The binder covers a helical surface on the efflux RND transporter periplasmic adaptor subunit from an unclassified Raoultella. Arginines and lysines line this surface, interspersed with glutamates, neutral polar residues and a few hydrophobic side chains. All binding outcomes and structures described here are computed, not measured.

Target sequence: MSDSIVLTGQIHARREVNLAFQLAGKIVAGPAEVGDEIKVGQIVARLENTTELNTCDAAQADLAAARAVLTQAQTNERRLAVLAKERAVSYMDYEDVERQMKTAREQVRAAGVPLGSAEAQLGYTVLRATADSVVVAKHAEVGEVVATGSQVITLAQHGGLDAYFDAPARLP

Starting antibody Fv: VH: QVQLVQSGAEVKKPGSSVKVSCKASGYTFTDLNINWVRQAPGQGLEWMGEIDPENGGTYYNEKFKAKATITADKSTSTAYMELSSLRSEDTAVYYCARPNDTSLYILEYWGQGTTVTVSS VL: DIQMTQSPSSLSASVGDRVTITCRASQDIEDELNWYQQKPGKAPKLLIYYTDQLQSGVPSRFSGSGSGTDFTFTISSLQPEDIATYFCQQDDSFPYTFGGGTKVEIK

Predicted structure:
């Protein structure tokens, strides 16, 4: 004679993660639906990003202009460095173009800061999964304006799932 | 992604010449200068010169001006460095390198290197 | 040309040790100093630029400091994968120049 025991259990995610945008804005895509399988890096929701894109484009144009000035100044500095070593120009003339090049370098560094800030802001308009996951709750809809930090979606991360079983008081 | 792929190792006799290639991909070739750096066996690194691939303008470290000729071909996105009148002390690994986009001068991307051996 | 003097030329240390390499420029180069790592048979890899700015993807145990003519590169806790030769390089003035390198080994 064989006996068997039926165990009941539930599957629980080891980690549930609530995702929210770091910007306020209107949702234009997503969120993904409850039960959807999500891959790491997958976009689960998007905000309207016209302003952020325009800011990136303006900052990129400013950087490109600063880079064009640096290219010219660097070429001048290289040429005069050679001529100064050959004593075909004065050291003072070389120092002037070296100063111009270094000023242009600092202008490129300065233009990079707004671009980095604008790229970060644009990145905040997209909500991405950090691990393979399943959608367990959805807290916002397309067309809804959300505040910074408002929950948009809850994900259960794969690989962290645990099975929990209620064991009978007597087991063989 | 940005790649610089160099031509293979060369063994040369004294007095001959060699032309090393550096094929660029993953970016617009004419946007950034290609730099050349050499490393003699067991030695440090020496910056040799650079080329603006847009207009072919070249700027050399004076030490290498008579030894090296740097060129570029826009149609193939390839930079070249020719070393003339090879001597045993020209035995070295030769790298091409490209600056990052933000600075235009800090060398971030490097080719794998081309070993040139000069022996009789 | 700006001469870059690195010291020591080589060192041995144990895993977990703090390693310090110095680099001296023959004239003021402000903060225009980069540090490269080179493993045997490989191209140099940029670790640090502008004296103390960590390149993306470089572990935080690497750091740089200094200004003007005297610069320091530090590995806070040496790891086995840090066996390499390290070079400083100035890009303040034409032509760019490198230090002589520091070979780092594990005891």
């Amino acid at each position: 004679m064989s006996d068997s025991i039926v165990l009941t259990g539930q599957i629980h995610a080891r980690r549930e993660v609530n995702l929210a945008f770091q910007l306020a804005g209107k949702i234009v895509a997503g969120p993904a639906e409850v039960g959807d399988e999500i891959k790491v890096g997958q976009i689960v929701a998007r905000l309207e990003n016209t302003t952020e894109l325009n800011t990136c484009d303006a900052a990129q144009a400013d950087l490109a202009a600063a880079r064009a000035v640096l290219t010219q100044a660097q070429t001048n500095e290289r040429r005069l460095a050679v001529l100064a070593k050959e004593r075909a120009v004065s050291y003072m003339d070389y120092e002037d173009v070296e100063r111009q090049m270094k000023t242009a370098r600092e202008q490129v560094r300065a233009a990079g800061v707004p671009l980095g800030s604008a790229e970060a802001q644009l990145g905040y308009t997209v909500l991405r999964a950090t691990a393979d996951s399943v959608v367990v709750a959805k807290h916002a809809e397309v067309g809804e304006v959300v505040a910074t930090g408002s929950q948009v979606i809850t994900l259960a991360q794969h690989g962290g799932l645990d099975a929990y079983f209620d064991a009978p008081a007597r087991l063989p | 992604q940005v790649q610089l792929v160099q031509s293979g190792a060369e063994v040369k006799k004294p007095g001959s010449s060699v032309k090393v290639s550096c094929k660029a991909s993953g970016y617009t070739f004419t946007d950034l200068n290609i730099n050349w750096v050499r490393q003699a066996p067991g030695q440090g690194l020496e910056w040799m010169g650079e080329i603006d691939p847009e207009n072919g303008g070249t700027y050399y470290n004076e030490k290498f001006k008579a030894k090296a000729t740097i060129t570029a071909d826009k149609s193939t996105s390839t930079a070249y460095m020719e070393l003339s009148s090879l001597r045993s002390e020209d035995t070295a690994v030769y790298y091409c390198a490209r600056p990052n986009d933000t600075s235009l001068y800090i060398l971030e991307y490097w080719g794998q290197g081309t070993t040139v051996t000069v022996s009789s | 040309d700006i001469q870059m003097t690195q010291s020591p030329s080589s060192l041995s240390a144990s895993v977990g040790d703090r390693v310090t390499i110095t680099c001296r420029a023959s004239q003021d180069i402000e903060d225009e100093l980069n540090w490269y790592q080179q493993k045997p048979g490989k191209a140099p890899k940029l670790l640090i630029y502008y004296t103390d700015q960590l390149q993306s993807g470089v572990p935080s145990r690497f750091s740089g400091s200094g200004s003007g003519t005297d610069f320091t590169f530090t590995i806070s806790s040496l790891q086995p994968e840090d066996i390499a030769t390290y070079f400083c390089q100035q890009d303040d003035s034409f032509p760019y120049t490198f230090g002589g390198g520091t070979k780092v080994e594990i005891k």

Numbering is sequential along each chain. Binder residues carry the label VH or VL, and unlabelled residues belong to the target. Each mutant is compared with the parent sequence, meaning the best design so far.

## Mutant 1

VH Asp101 makes a backbone hydrogen bond to Arg67, VH Ser103 grazes Leu70, VH Tyr105 rests against Arg105, and VH Asp52 has no lasting contact. What does VH Asp52Asn + Asp101Glu + Ser103Asp + Tyr105Phe do?

Prediction: It is expected to help, and becomes the parent sequence. The binder shifts, VH Glu101 adds a salt bridge to Arg67, and VH Asp103 pairs with Arg105 and Arg109. VH Phe105 stays against Arg105, while VH Asn52 brushes Thr71. Better pairing of acids with arginines probably contributes, though no mutation is tested alone.

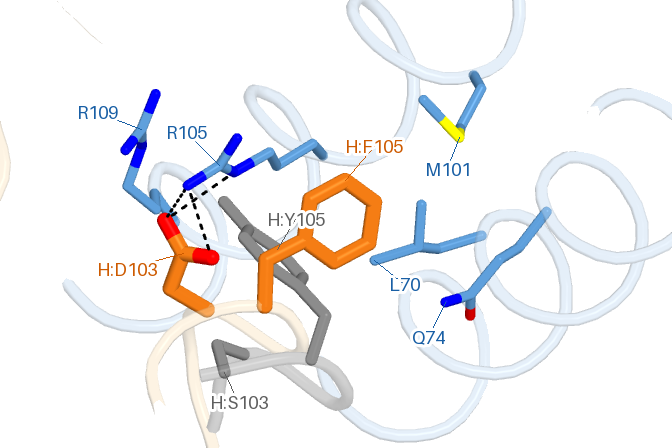
VH Tyr105Phe + Ser103Asp beside Leu70, Arg105 and Arg109, with old side chains gray, new ones orange and target residues blue. Only one of the repeated predictions is pictured each time, with dashes for its possible hydrogen bonds; the text counts only contacts that most of the models share.

## Mutant 2

VL Tyr50 hydrogen-bonds to Arg109 and VL Asp91 pairs with Arg105, while VH Leu32 and VL Ser93 just reach Arg67 and Glu98, respectively. How does VH Leu32Tyr + VL Tyr50Leu + Asp91Ala + Ser93Asp fare?

Prediction: These mutations are expected to hurt badly, and the parent sequence stays. The binder cannot be placed reliably, so the cause is uncertain. One possibility is repulsion between VL Asp93 and Glu98.

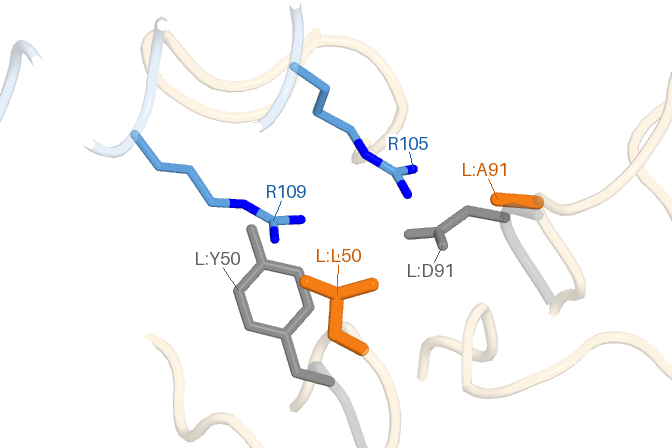
VL Tyr50Leu + Asp91Ala with Arg105 and Arg109.

## Mutant 3

VL Glu32 forms a salt bridge with Arg105, as VL Asp92 does with Lys102. VH Asp31 grazes Arg67, and VL Tyr96 has no regular partner. What follows from VH Asp31Glu + VL Glu32Arg + Asp92Phe + Tyr96Trp?

Prediction: The set is expected to hurt greatly and is dropped. No dependable complex emerges, plausibly because both salt-bridging acids disappear and an arginine now faces Arg105.

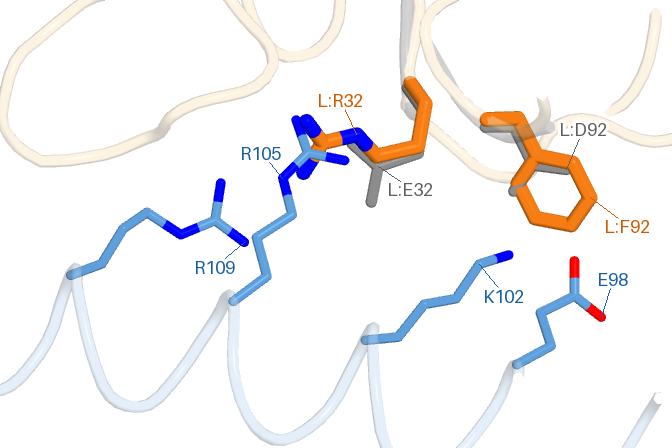
VL Glu32Arg + Asp92Phe overlaid on the parent pose, near Glu98, Lys102, Arg105 and Arg109.

## Mutant 4

VH Phe105 lies against Arg105, and VL Phe94 lightly touches Glu77. Does VH Phe105Lys + VL Phe94Val suit these neighbours?

Prediction: Expected to hurt severely, this pair is not kept. Its binding position is unresolved, but a lysine beside Arg105 would likely replace ring packing with charge repulsion.

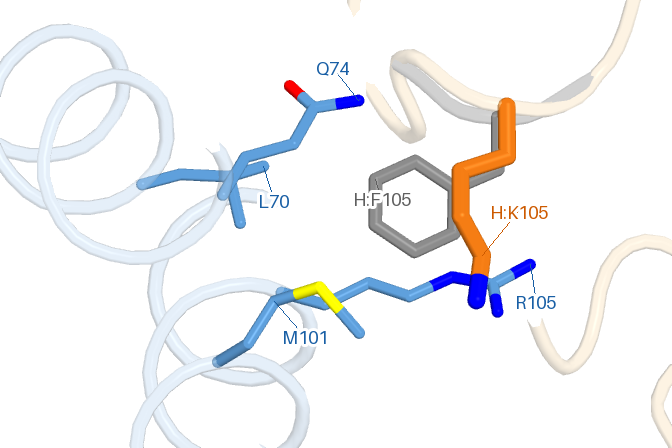
VH Phe105Lys overlaid on the parent pose, among Leu70, Gln74, Met101 and Arg105.

## Mutant 5

VH Asp103 bridges Arg105 and Arg109, whereas VL Gln53 makes no consistent contact. What is the effect of VH Asp103Asn + VL Gln53Lys?

Prediction: It is expected to hurt a great deal, so the parent sequence stands. No reliable arrangement is found. Asparagine resembles aspartate in shape but cannot form salt bridges, and the added lysine may further weaken attraction to this basic surface.

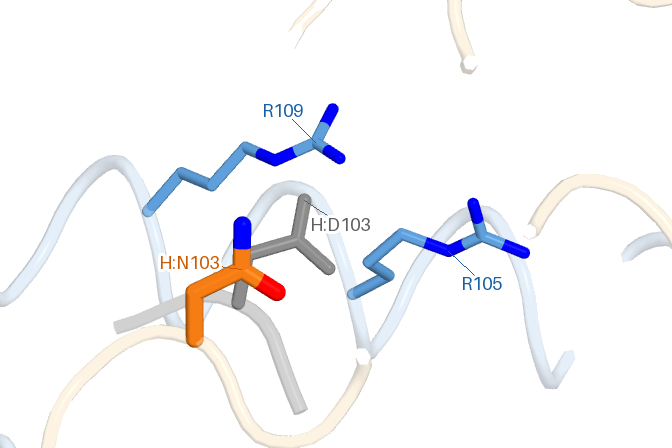
VH Asp103Asn beside Arg105 and Arg109.

## Mutant 6

VH Tyr59 hydrogen-bonds to the Thr75 backbone and leans on Arg78, and VL Tyr50 engages Arg109. VH Glu50 skims Gln74, and VL Phe94 skims Glu77. What happens with VH Glu50His + Tyr59Asn + VL Tyr50Gln + Phe94Trp?

Prediction: The combination is expected to hurt sharply and is set aside. With no trustworthy structure, lost ring packing at VH 59 and crowding by the tryptophan are only possible explanations.

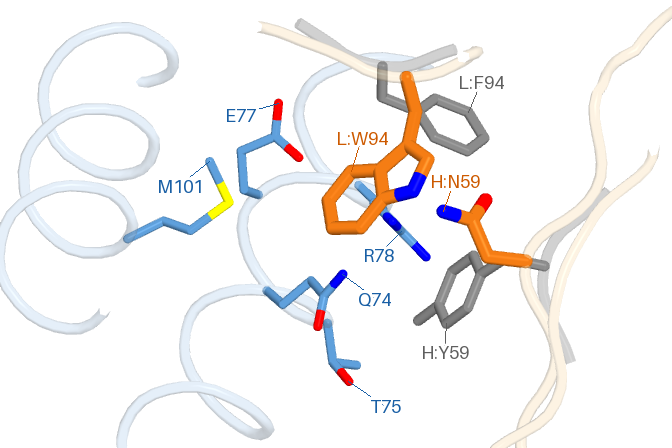
VH Tyr59Asn + VL Phe94Trp overlaid on the parent pose, near Gln74, Thr75, Glu77 and Arg78.

## Mutant 7

VH Ile106 only brushes Arg105, and VL Ser93 sits just within reach of Glu98. How does VH Ile106Val + VL Ser93Arg compare?

Prediction: This pair is expected to help and is carried forward. VL Arg93 forms a salt bridge with Glu98 despite lying near Lys102, and VH Val106 still brushes Arg105. Elsewhere, VH Glu50 gains a hydrogen bond to Gln74 and VL Tyr50 loses its bond to Arg109. The new charge pair is the likeliest benefit, since even a basic surface can offer an acidic partner.

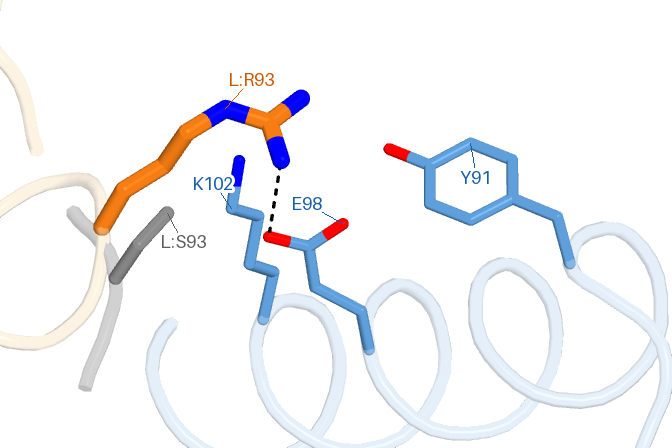
VL Ser93Arg with Tyr91, Glu98 and Lys102.

## Mutant 8

VH Leu32 has a glancing contact with Arg67, as VH Asn33 does with Gln74. What comes of VH Leu32Glu + Asn33Leu?

Prediction: It is expected to hurt substantially and is discarded. VH Glu32 gains a salt bridge to Arg67, but VH Glu101 loses its own. VH Leu33 only grazes Gln74, and VH Tyr59 loses its Gln74 packing and Thr75 hydrogen bond. The new acid may simply compete for an arginine that already has a partner.

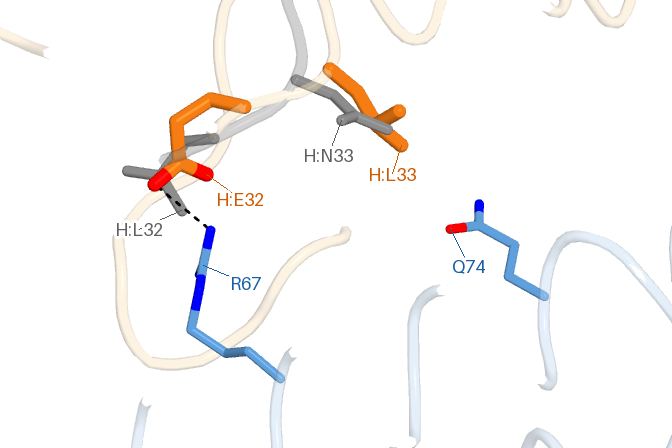
VH Leu32Glu + Asn33Leu beside Arg67 and Gln74.

## Mutant 9

VH Thr102 nestles against Leu63 and Gly112 and shares a backbone hydrogen bond with Arg109. VH Phe105 contacts Met101 and Arg105. What does VH Thr102Met + Phe105Trp bring?

Prediction: The parent sequence remains, as these mutations are expected to hurt heavily. The binder has no clear placement. Both side chains grow, so crowding against the helices is a reasonable guess.

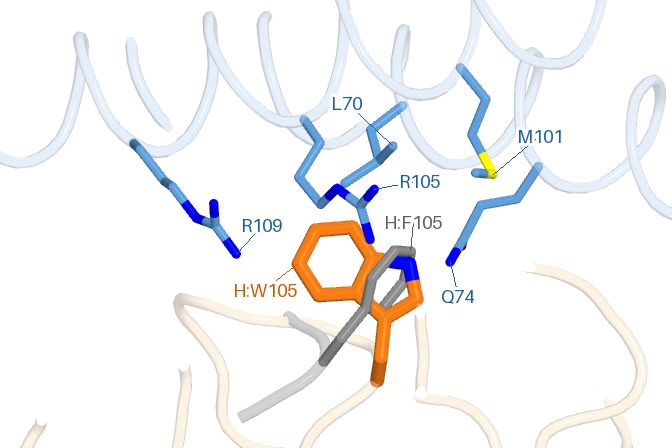
VH Phe105Trp among Leu70, Gln74, Met101, Arg105 and Arg109.

## Mutant 10

VH Asp103 still pairs with Arg105 and Arg109, and VL Gln53 still lacks a partner. How does VH Asp103Asn + VL Gln53Lys behave in the current parent sequence?

Prediction: Again it is expected to hurt, though by less, and is not retained. VH Asn103 hydrogen-bonds to Arg109 without either salt bridge, VL Lys53 finds no stable contact, and VL Asp91 loses its salt bridge to Arg105. This suggests that a neutral hydrogen bond is a poor substitute for charge here.

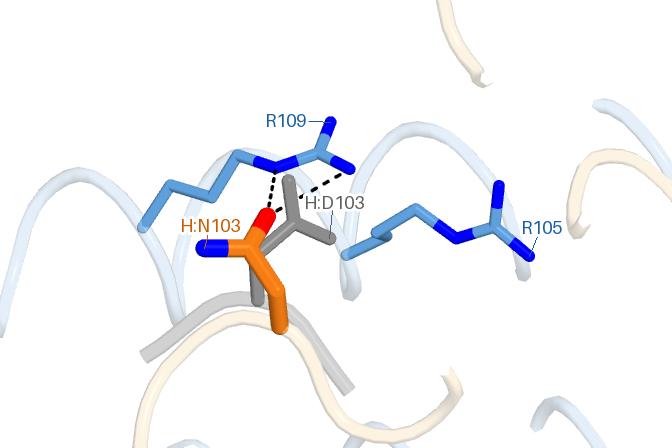
VH Asp103Asn with Arg105 and Arg109.

## Mutant 11

VH Tyr59 touches Gln74, Thr75 and Arg78, and VH Asp103 holds Arg105 and Arg109. VH Phe105 meets Met101 and Arg105, and VL Phe94 lies on Arg78. Where does VH Tyr59Val + Asp103Val + Phe105Trp + VL Phe94Gln lead?

Prediction: Together they are expected to hurt severely, and none is kept. No convincing complex forms, perhaps because salt bridges and aromatic packing are disturbed at once.

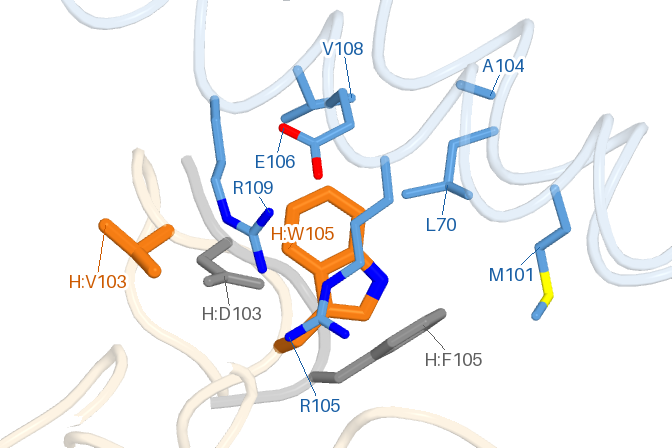
VH Phe105Trp + Asp103Val overlaid on the parent pose, near Leu70, Met101, Arg105 and Arg109.

## Mutant 12

VH Val106 grazes Arg105, and VL Phe94 rests on Arg78. What about VH Val106Ile + VL Phe94Tyr?

Prediction: This mutant is expected to hurt and is left behind. VH Ile106 makes no lasting contact, and VL Tyr94 trades Arg78 packing for a hydrogen bond to Gln74. VH Glu50, VH Tyr59 and VH Thr102 lose hydrogen bonds, so the new bond may cost more than it returns.

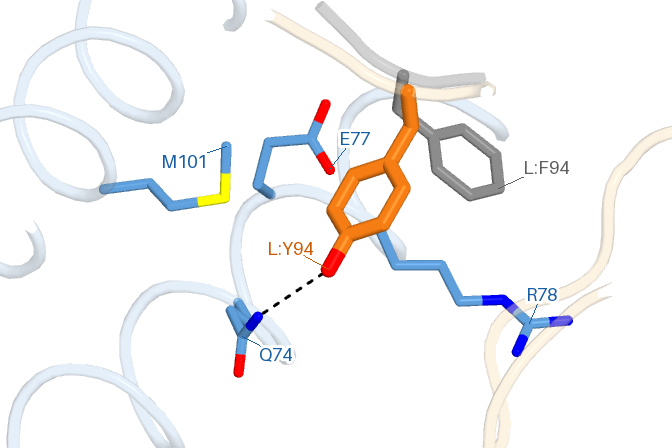
VL Phe94Tyr with Gln74, Glu77, Arg78 and Met101.

## Mutant 13

VH Leu32 skims Arg67, while VL Tyr50 lies against Arg109. How does the interface respond to VH Leu32Pro + VL Tyr50Pro?

Prediction: Little change is expected, and the parent sequence stays. VH Pro32 still skims Arg67, and VL Pro50 loses touch with the target. VH Phe105 gains packing with Leu70, and VL Arg93 a hydrogen bond to Tyr91. Either the VL Tyr50 ring contributes little, or these gains offset the losses.

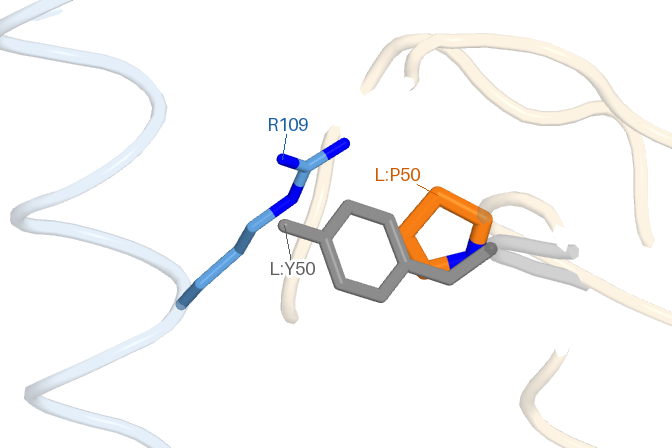
VL Tyr50Pro beside Arg109.

## Mutant 14

VH Asp103 pairs with Arg105 and Arg109, and VH Phe105 sits against Met101 and Arg105. What results from VH Asp103Asn + Phe105Leu?

Prediction: The pair is expected to hurt greatly and is dropped. Its geometry is uncertain, but removing both an acid and a ring probably leaves Arg105 poorly held.

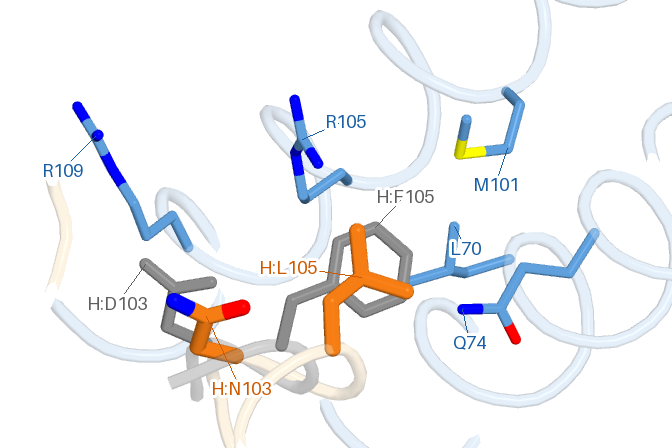
VH Phe105Leu + Asp103Asn near Leu70, Met101, Arg105 and Arg109.

## Mutant 15

VL Asp91 holds Arg105 through a salt bridge and a backbone hydrogen bond, and VL Phe94 leans on Arg78. How does VL Asp91Leu + Phe94Glu turn out?

Prediction: It is expected to be roughly neutral and is not adopted. VL Leu91 keeps the backbone bond, while VL Glu94 pairs with Arg78 but sits near the like-charged Glu77. VL Glu32 gains a salt bridge to Lys102, and VH hydrogen bonds to Gln74 and Thr75 vanish. Gains and losses appear to cancel.

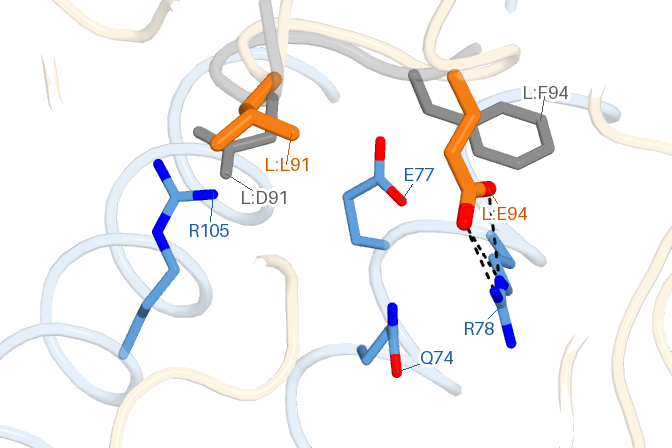
VL Phe94Glu + Asp91Leu with Gln74, Glu77, Arg78 and Arg105.

## Mutant 16

VH Asn100 has no regular target partner, and VL Phe94 contacts Arg78. What does VH Asn100Lys + VL Phe94Met do?

Prediction: These mutations are expected to help, giving a new parent sequence. VL Met94 keeps the Arg78 packing, and VH Lys100 remains unengaged. VH Phe105 gains contact with Leu70, while VH Glu62 loses its Lys85 salt bridge and VH Thr102 loses some contacts. Flexible methionine may fit better, but the contacts do not clearly explain the gain.

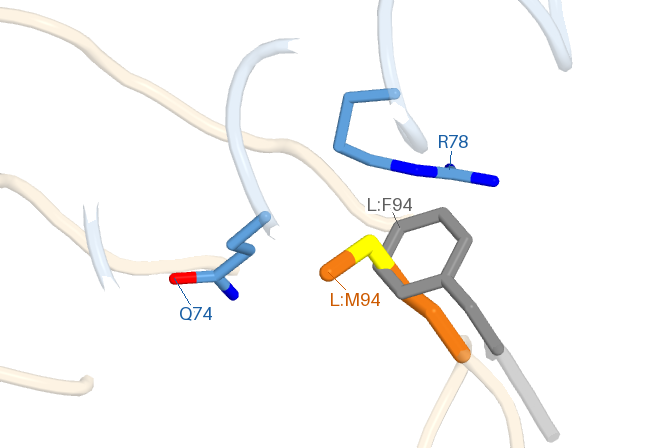
VL Phe94Met beside Gln74 and Arg78.

## Mutant 17

VH Glu101 bonds to Gln60 and Arg67, and VH Tyr59 engages Gln74, Thr75 and Arg78. VH Glu50 brushes Gln74, and VH Val106 brushes Arg105. What follows from VH Glu50Asp + Tyr59Asn + Glu101Phe + Val106Tyr?

Prediction: The set is expected to hurt badly and is not kept. VH Phe101 meets Leu115, VH Asn59 hydrogen-bonds to Arg78 and VH Tyr106 to Arg109, and VH Asp50 has no stable contact. The binder shifts, and VH 31, 101 and 103 all lose their salt bridges, which probably outweighs the new contacts.

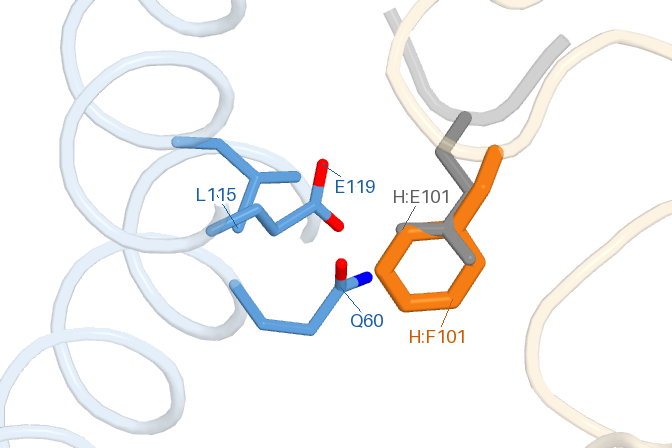
VH Glu101Phe near Gln60, Leu115 and Glu119, with the parent binder overlaid on the mutant's pose.

## What the predictions favor

The best design is mutant 16, which is predicted to bind far better than the start and has a confidently modelled interface. It carries VH Asp52Asn + Asn100Lys + Asp101Glu + Ser103Asp + Tyr105Phe + Ile106Val and VL Ser93Arg + Phe94Met.

Final sequence: VH: QVQLVQSGAEVKKPGSSVKVSCKASGYTFTDLNINWVRQAPGQGLEWMGEINPENGGTYYNEKFKAKATITADKSTSTAYMELSSLRSEDTAVYYCARPKETDLFVLEYWGQGTTVTVSS VL: DIQMTQSPSSLSASVGDRVTITCRASQDIEDELNWYQQKPGKAPKLLIYYTDQLQSGVPSRFSGSGSGTDFTFTISSLQPEDIATYFCQQDDRMPYTFGGGTKVEIK

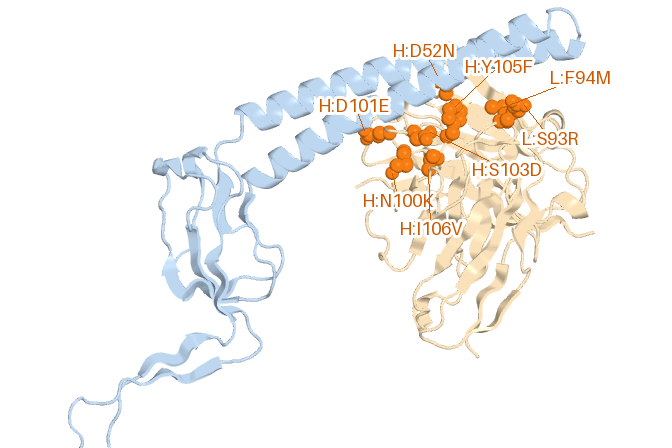
The whole final complex, with the target pale blue, the binder pale orange and side chains that differ from the start as orange spheres.

The predictions favor acids placed to meet the target's basic residues. VH Asp103 spans Arg105 and Arg109, supported by VL Glu32, while VH Glu101 and VH Asp31 meet Arg67 and VL Asp92 meets Lys102. Opposite Glu98 the preference reverses, and arginine is favored at VL 93.

Around these charges, the favored packing comes from phenylalanine at VH 105 against Leu70, Gln74 and Arg105, leucine at VH 104 against Arg67 and Leu70, and methionine at VL 94 against Arg78. Tyrosine at VH 59 both packs against Arg78 and hydrogen-bonds to Thr75. VL 50 and VL 91 appear more tolerant of change.

The predictions argue against neutralizing VH Asp103, replacing VH Phe105 with lysine, leucine or tryptophan, pointing positive charges at Arg105, and adding polar contacts that displace existing ones. Because every mutant combines mutations, each of these preferences is an inference from the overall pattern.